# Mutating a minibinder against CusR

The target is the DNA-binding transcriptional activator CusR, from Pseudomonadota.

Target sequence: MKILIVEDEIKTGEYLSKGLTEAGFVVDHADNGLTGYHLAMTAEYDLVILDIMLPDVNGWDIIRMLRTAGKGMPVLLLTALGTIEHRVKRTGTGCGRLSG

Starting minibinder: SRMGTIFVLKFISKLLVVLAGGTEYDRKAILRIFHIMADRLKMIFERQGNKKLIKLSKKLMKIIKKMIKSPEYSKKLAKQGRKVLKMMIEVLEQ

Here is the predicted structure of the unmutated complex.
């Protein structure tokens, strides 16, 4: 199971990445939105964890671009992972089928 | 690492709340990922011999499994899960 973490706060990204890697996940960490977008477009992930407060791009715009390009992996959109006051999450369970 | 483990537990705890208020219908897929995370953390605690964290991990996994099998979101189960996660974090922060 492969997870992408897009988080610009270095220590937060490192701790979460380390914890998940120690738990046996394959983890990639991008410290900015554009690098995260490139990885999500060129590799296959079972989950993308995406901070909306990225220095270069809005996390909502990244999700929009991924869906427009036909990428349907689940995306968890979070505010500041260090404090994790989550606002909204977004999952892409397959090609835009969101009905139960 | 201890800090990595704490971050994963805090991550799961916040996400249980998101599942309560979300418009997403992929609740079960996310919960299955949480169950795997909890099981992997339990294996780490087993290697460390930390009996309290092992017991709490098993309790968390049972709660998540009940949430997966539930036909709808349960605030009661989510609250129980977050209480267990808080206790696990407190043990690690000692």

All structures and binding outcomes here are computational predictions, not measurements.

## K to Y at position 14, L to Q at position 19

Predicted binding is essentially unchanged from the starting design, which remains the template, the best design so far. The binder shifts, and position 14 in its first helix trades contact with target I84 for target R87. Neither leucine nor glutamine at position 19 touches CusR consistently.

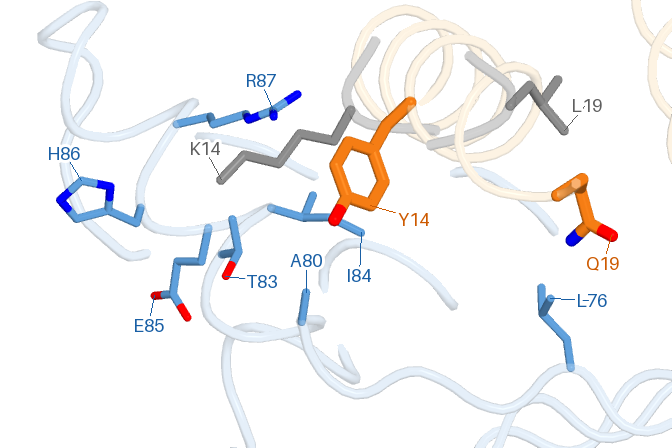
K to Y at position 14 and L to Q at position 19, with old side chains gray, new ones orange and target residues, including I84 and R87, blue. These views use one predicted model apiece and draw its polar contacts as dashes; a bond that most other predictions lack is treated as absent in the text.

## F to L at position 11, G to Y at position 22

The modelled interface improves greatly, and this mutant becomes the template. The binder repositions, with the smaller L11 in its first helix keeping target L16 and I49 but losing L78. In the binder's loop, where glycine made no stable contact, Y22 rests against target L76 and hydrogen-bonds to the backbone of V75 and L77. That new anchor plausibly helps, though either mutation could be responsible.

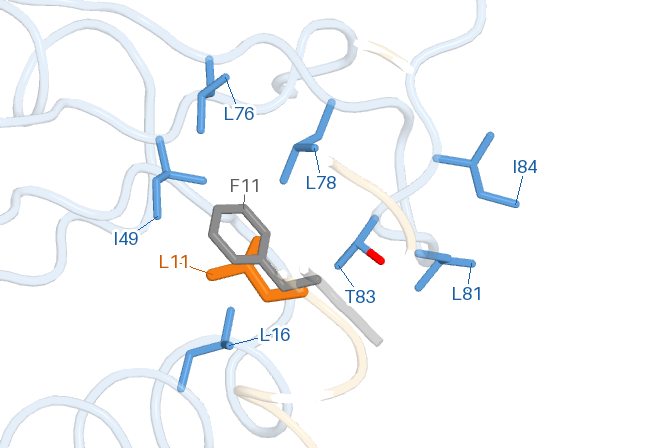
F to L at position 11, with target L16, I49 and L78.

## Y to K at position 22, I to F at position 30

This mutant underperforms badly in silico and is dropped. K22 only grazes target V75 and L76, without the tyrosine's backbone hydrogen bonds. In the binder's second helix, F30 keeps target P74 and L76 and adds L47. A flexible lysine may be a poor substitute for the ring, or phenylalanine may be too bulky.

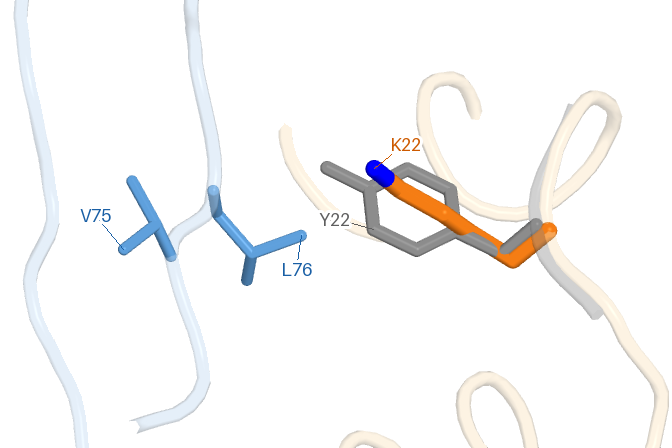
Y to K at position 22 beside target V75 and L76, with the old binder overlaid on the new pose.

## S to Q at position 1, D to I at position 26

Predicted binding is sharply reduced, so the template stays. At the binder's tip, S1 touches target K18 and makes a backbone hydrogen bond with target E22; glutamine merely leans on E22. Position 26 has no lasting contact either way. Elsewhere, binder Y22 loses its bond to target L77, while binder K14 gains one to the backbone of target T79. The losses may outweigh that gain.

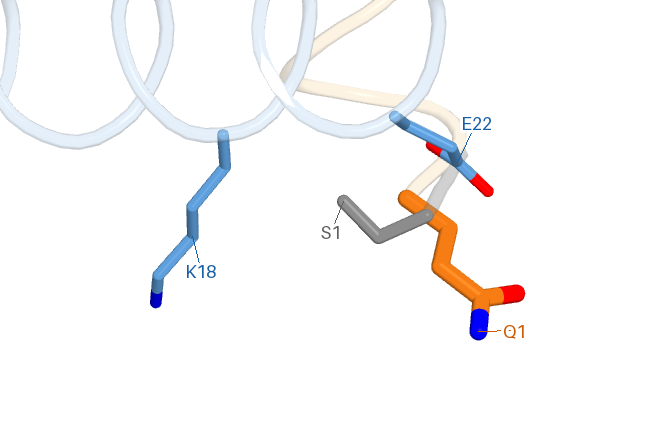
S to Q at position 1, with target K18 and E22.

## R to Y at position 40

This single mutation greatly reduces predicted binding and is not kept. From the second helix, R40 lies against target A23 and F25 and hydrogen-bonds to the backbone of A23 and G24. With tyrosine, the binder cannot be placed reliably. Arginine's reach and multiple hydrogen-bond donors probably suit the backbone oxygens where this target helix ends.

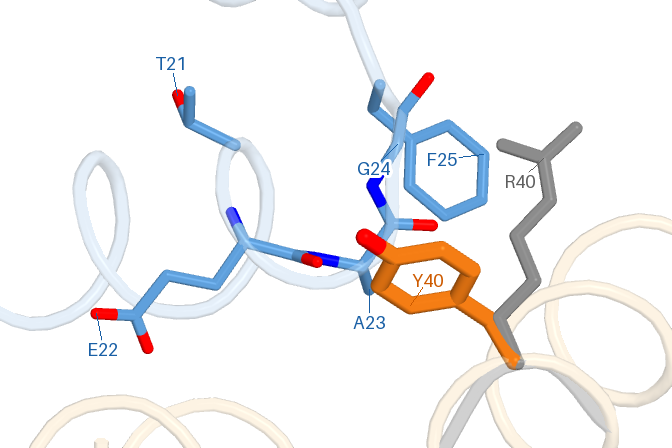
R to Y at position 40 near target A23, G24 and F25, with the mutant overlaid on the template's pose.

## F to L at position 7, D to N at position 26

The modelled interface deteriorates, and the template holds. In the first helix, L7 meets the same target residues as phenylalanine: T12, Y15 and L16. Position 26 still has no steady partner, and binder Y22 stops packing against target L76. Leucine may cover this patch less fully than a ring, but the contacts do not settle the cause.

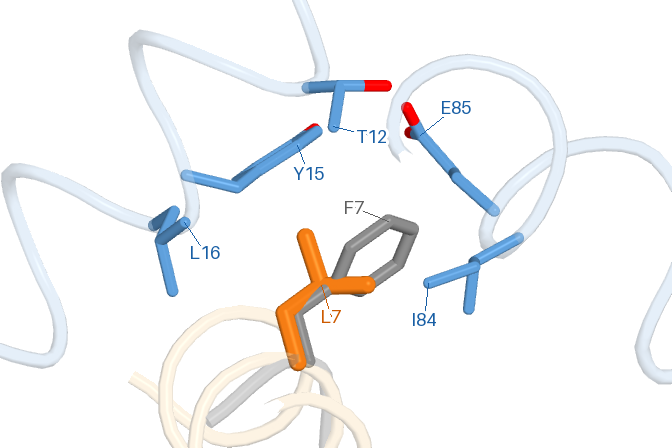
F to L at position 7 near target T12, Y15 and L16, with the old binder overlaid on the new pose.

## K to G at position 14, R to Y at position 40

In silico, this pair falls far short of the template and is discarded. K14 had touched target I84, and R40 had held target A23, G24 and F25; the mutant has no dependable placement. Tyrosine at position 40 is very damaging alone, so the glycine's effect cannot be read.

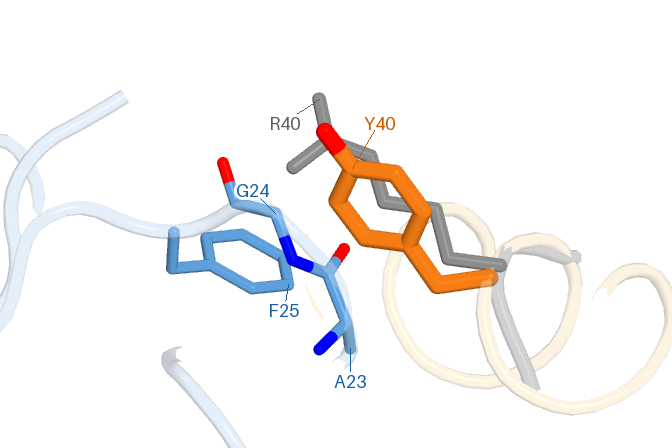
R to Y at position 40, superimposed on the template's pose beside target A23, G24 and F25.

## L to F at position 11, I to V at position 30

Predicted binding drops steeply, and neither mutation is kept. The restored F11 touches target L16 and I49, just as leucine does, while the shorter V30 keeps target L76 but loses P74. Crowding at position 11 or lost reach at position 30 could each explain the drop.

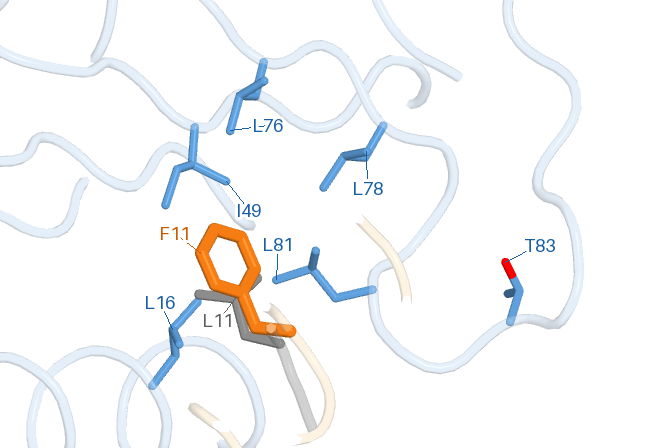
L to F at position 11, with target L16, I49 and L78.

## S to K at position 1, I to L at position 33

The mutant heavily underperforms in silico, leaving the template in place. There, S1 engages target K18 and E22, and I33 in the second helix sits against target M1 and L47. The mutant's position on CusR is too uncertain to show whether the added charge or the altered branching matters more.

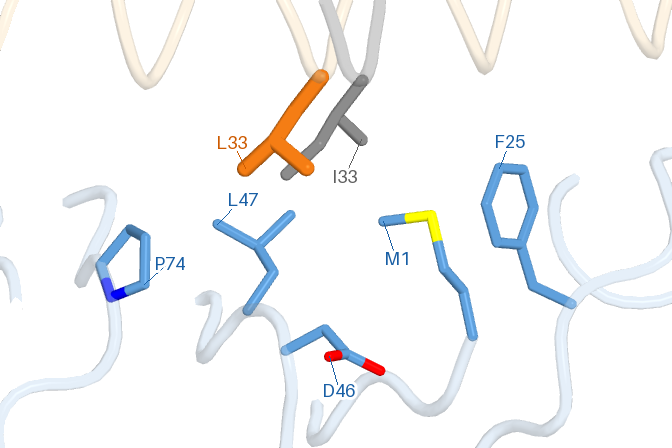
I to L at position 33, with target M1, F25 and L47.

## T to Y at position 23, R to F at position 40

Predicted binding is greatly reduced, and the mutant is set aside. No trustworthy complex emerges. T23, in the binder's loop, had no regular contact to lose, so suspicion falls on F40, whose side chain cannot replace arginine's hydrogen bonds to target A23 and G24.

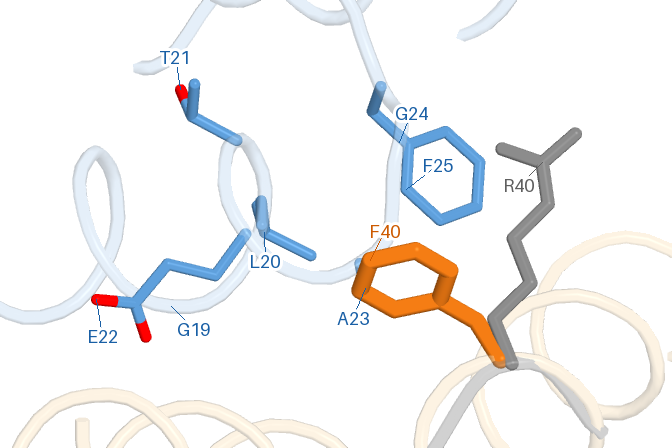
R to F at position 40, superimposed on the template's pose near target A23, G24 and F25.

## T to Y at position 23, R to S at position 40

The modelled interface deteriorates severely, again with no reliable placement, and the template stands. Serine is polar but probably too short to reach the backbone of target A23 and G24. Although Y23 may contribute, poor results with both small and aromatic replacements suggest that arginine itself matters.

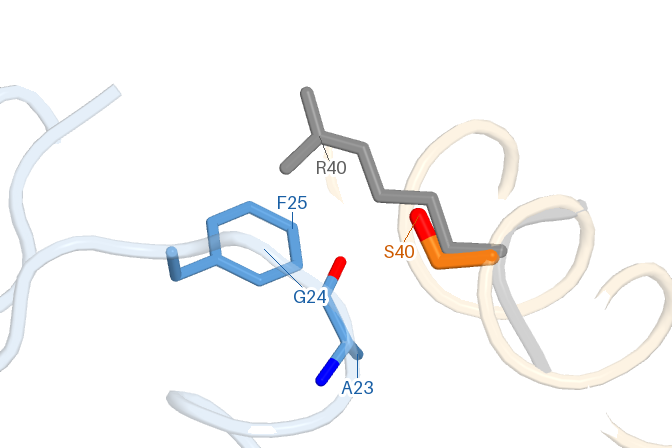
R to S at position 40, overlaid on the template's pose with target A23, G24 and F25.

## M to I at position 37

This mutant outperforms the template in silico by a wide margin and replaces it. Both side chains extend from the second helix to target L20 and F25, so new partners do not explain the gain. The stiffer, branched isoleucine may fit this hydrophobic patch more snugly. Binder Y22 also loses its packing against target L76, suggesting that this contact is dispensable.

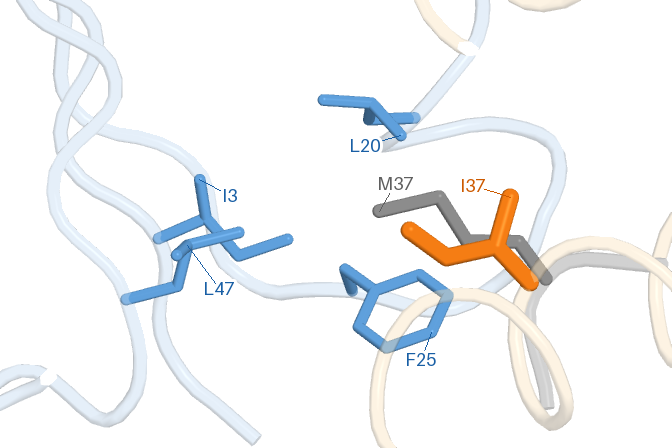
M to I at position 37, with target I3, L20, F25 and L47.

## M to K at position 3, V to M at position 18

A large reduction in predicted binding rules out these first-helix mutations. K3 still meets target Y15, but brings a charge where methionine was nonpolar. V18 had nestled against target L78, whereas the longer M18 only brushes L77. Either change could be costly, even though binder Y22 regains target L76.

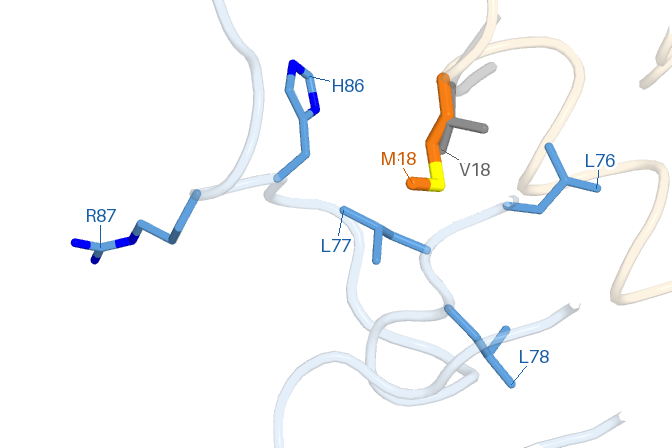
V to M at position 18, with target L76, L77 and L78.

## L to G at position 15, F to I at position 34

Predicted binding is improved, making this mutant the template. In the first helix, L15 had pressed on target L76, while glycine only skims L76 and L78. In the second, F34 had met target L47 and L76, while isoleucine has no persistent contact.

The binder shifts: its A29 picks up target P74, its I30 gains target L76, and its I33 leaves target M1. Removing bulk may let the helices settle more favorably, though neither mutation can be credited alone.

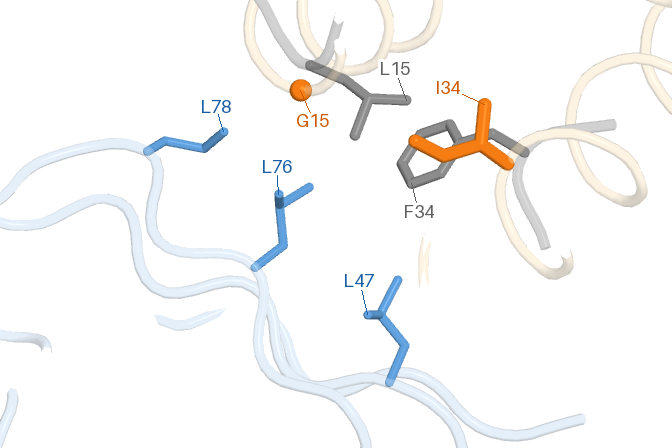
L to G at position 15 and F to I at position 34, with target L47, L76 and L78.

## G to Y at position 4, G to L at position 21

The mutant performs about level with the template in silico and is not adopted. Both first-helix glycines hardly reach CusR. Y4 now lies against target Y15, K18, G19 and E22, and L21 against target W60, A80 and I84. Binder K14 and V17 also gain contacts, while S1 loses target K18. The broader footprint brings no clear predicted benefit.

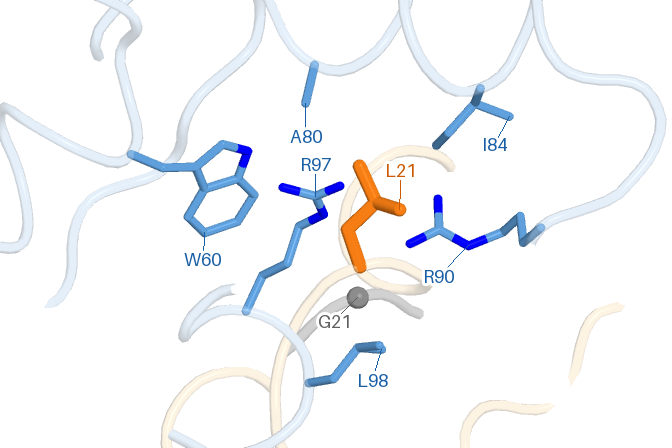
G to L at position 21, with target W60, A80 and I84.

## F to Y at position 7, I to E at position 36

Predicted binding is effectively unchanged, and the template is retained. Y7 preserves the aromatic ring and its contacts with target T12, Y15 and L16. In the second helix, E36 keeps target F25 but loses M1. Binder I33 picks up that contact, perhaps compensating.

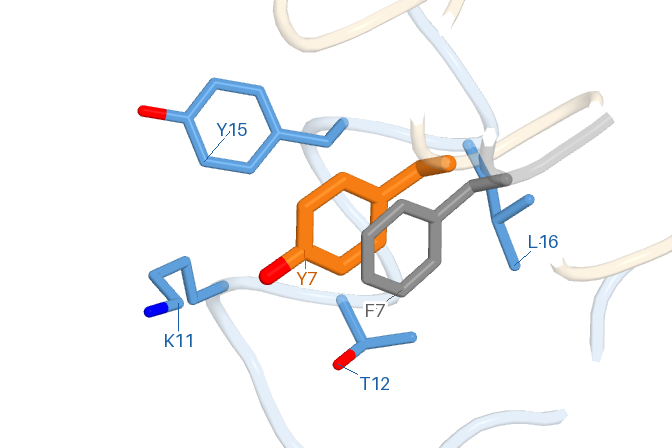
F to Y at position 7, with target T12, Y15 and L16.

## The final design

The best design far outperforms the start in silico and has a confidently modelled interface. It carries F to L at position 11, L to G at position 15, G to Y at position 22, F to I at position 34 and M to I at position 37.

Final sequence: SRMGTIFVLKLISKGLVVLAGYTEYDRKAILRIIHIIADRLKMIFERQGNKKLIKLSKKLMKIIKKMIKSPEYSKKLAKQGRKVLKMMIEVLEQ

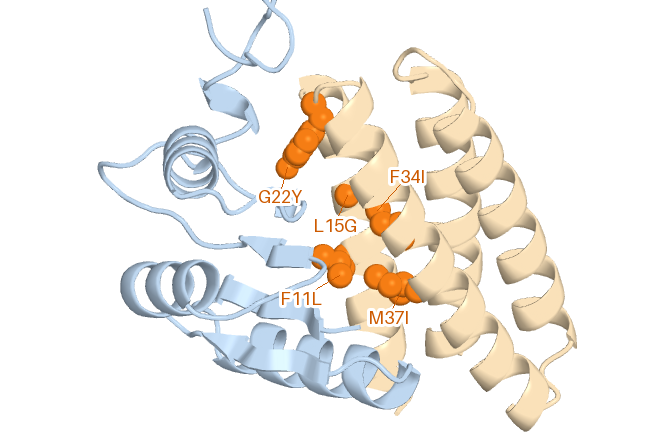
The final complex, with CusR pale blue, the binder pale orange and side chains that differ from the start as orange spheres.

## What CusR wants from a binder

The predictions favor a hydrophobic face of modestly sized side chains. Binder V8 covers target G19 and L20, L11 meets target L16, I49 and L78, and V18 also touches target L78. On the second helix, I30 sits on target P74 and L76, I33 on target L47, and I37 on target L20 and F25. Isoleucine at position 37 is the only gain traced to a single mutation. Position 7 appears to prefer an aromatic ring beside target Y15.

Around that face, the predictions favor hydrogen bonds to the target's backbone: from R40 to target G24, and from Y22 to target V75 and L77. Binder S1 adds a backbone hydrogen bond with target E22. Every mutant replacing one of these three residues has much weaker predicted binding, although only position 40 is changed alone.

The predictions argue against removing those polar anchors or adding bulk just to gain contacts. Larger residues at positions 4 and 21 bring no clear benefit, whereas trimming positions 15 and 34 together improves the modelled interface.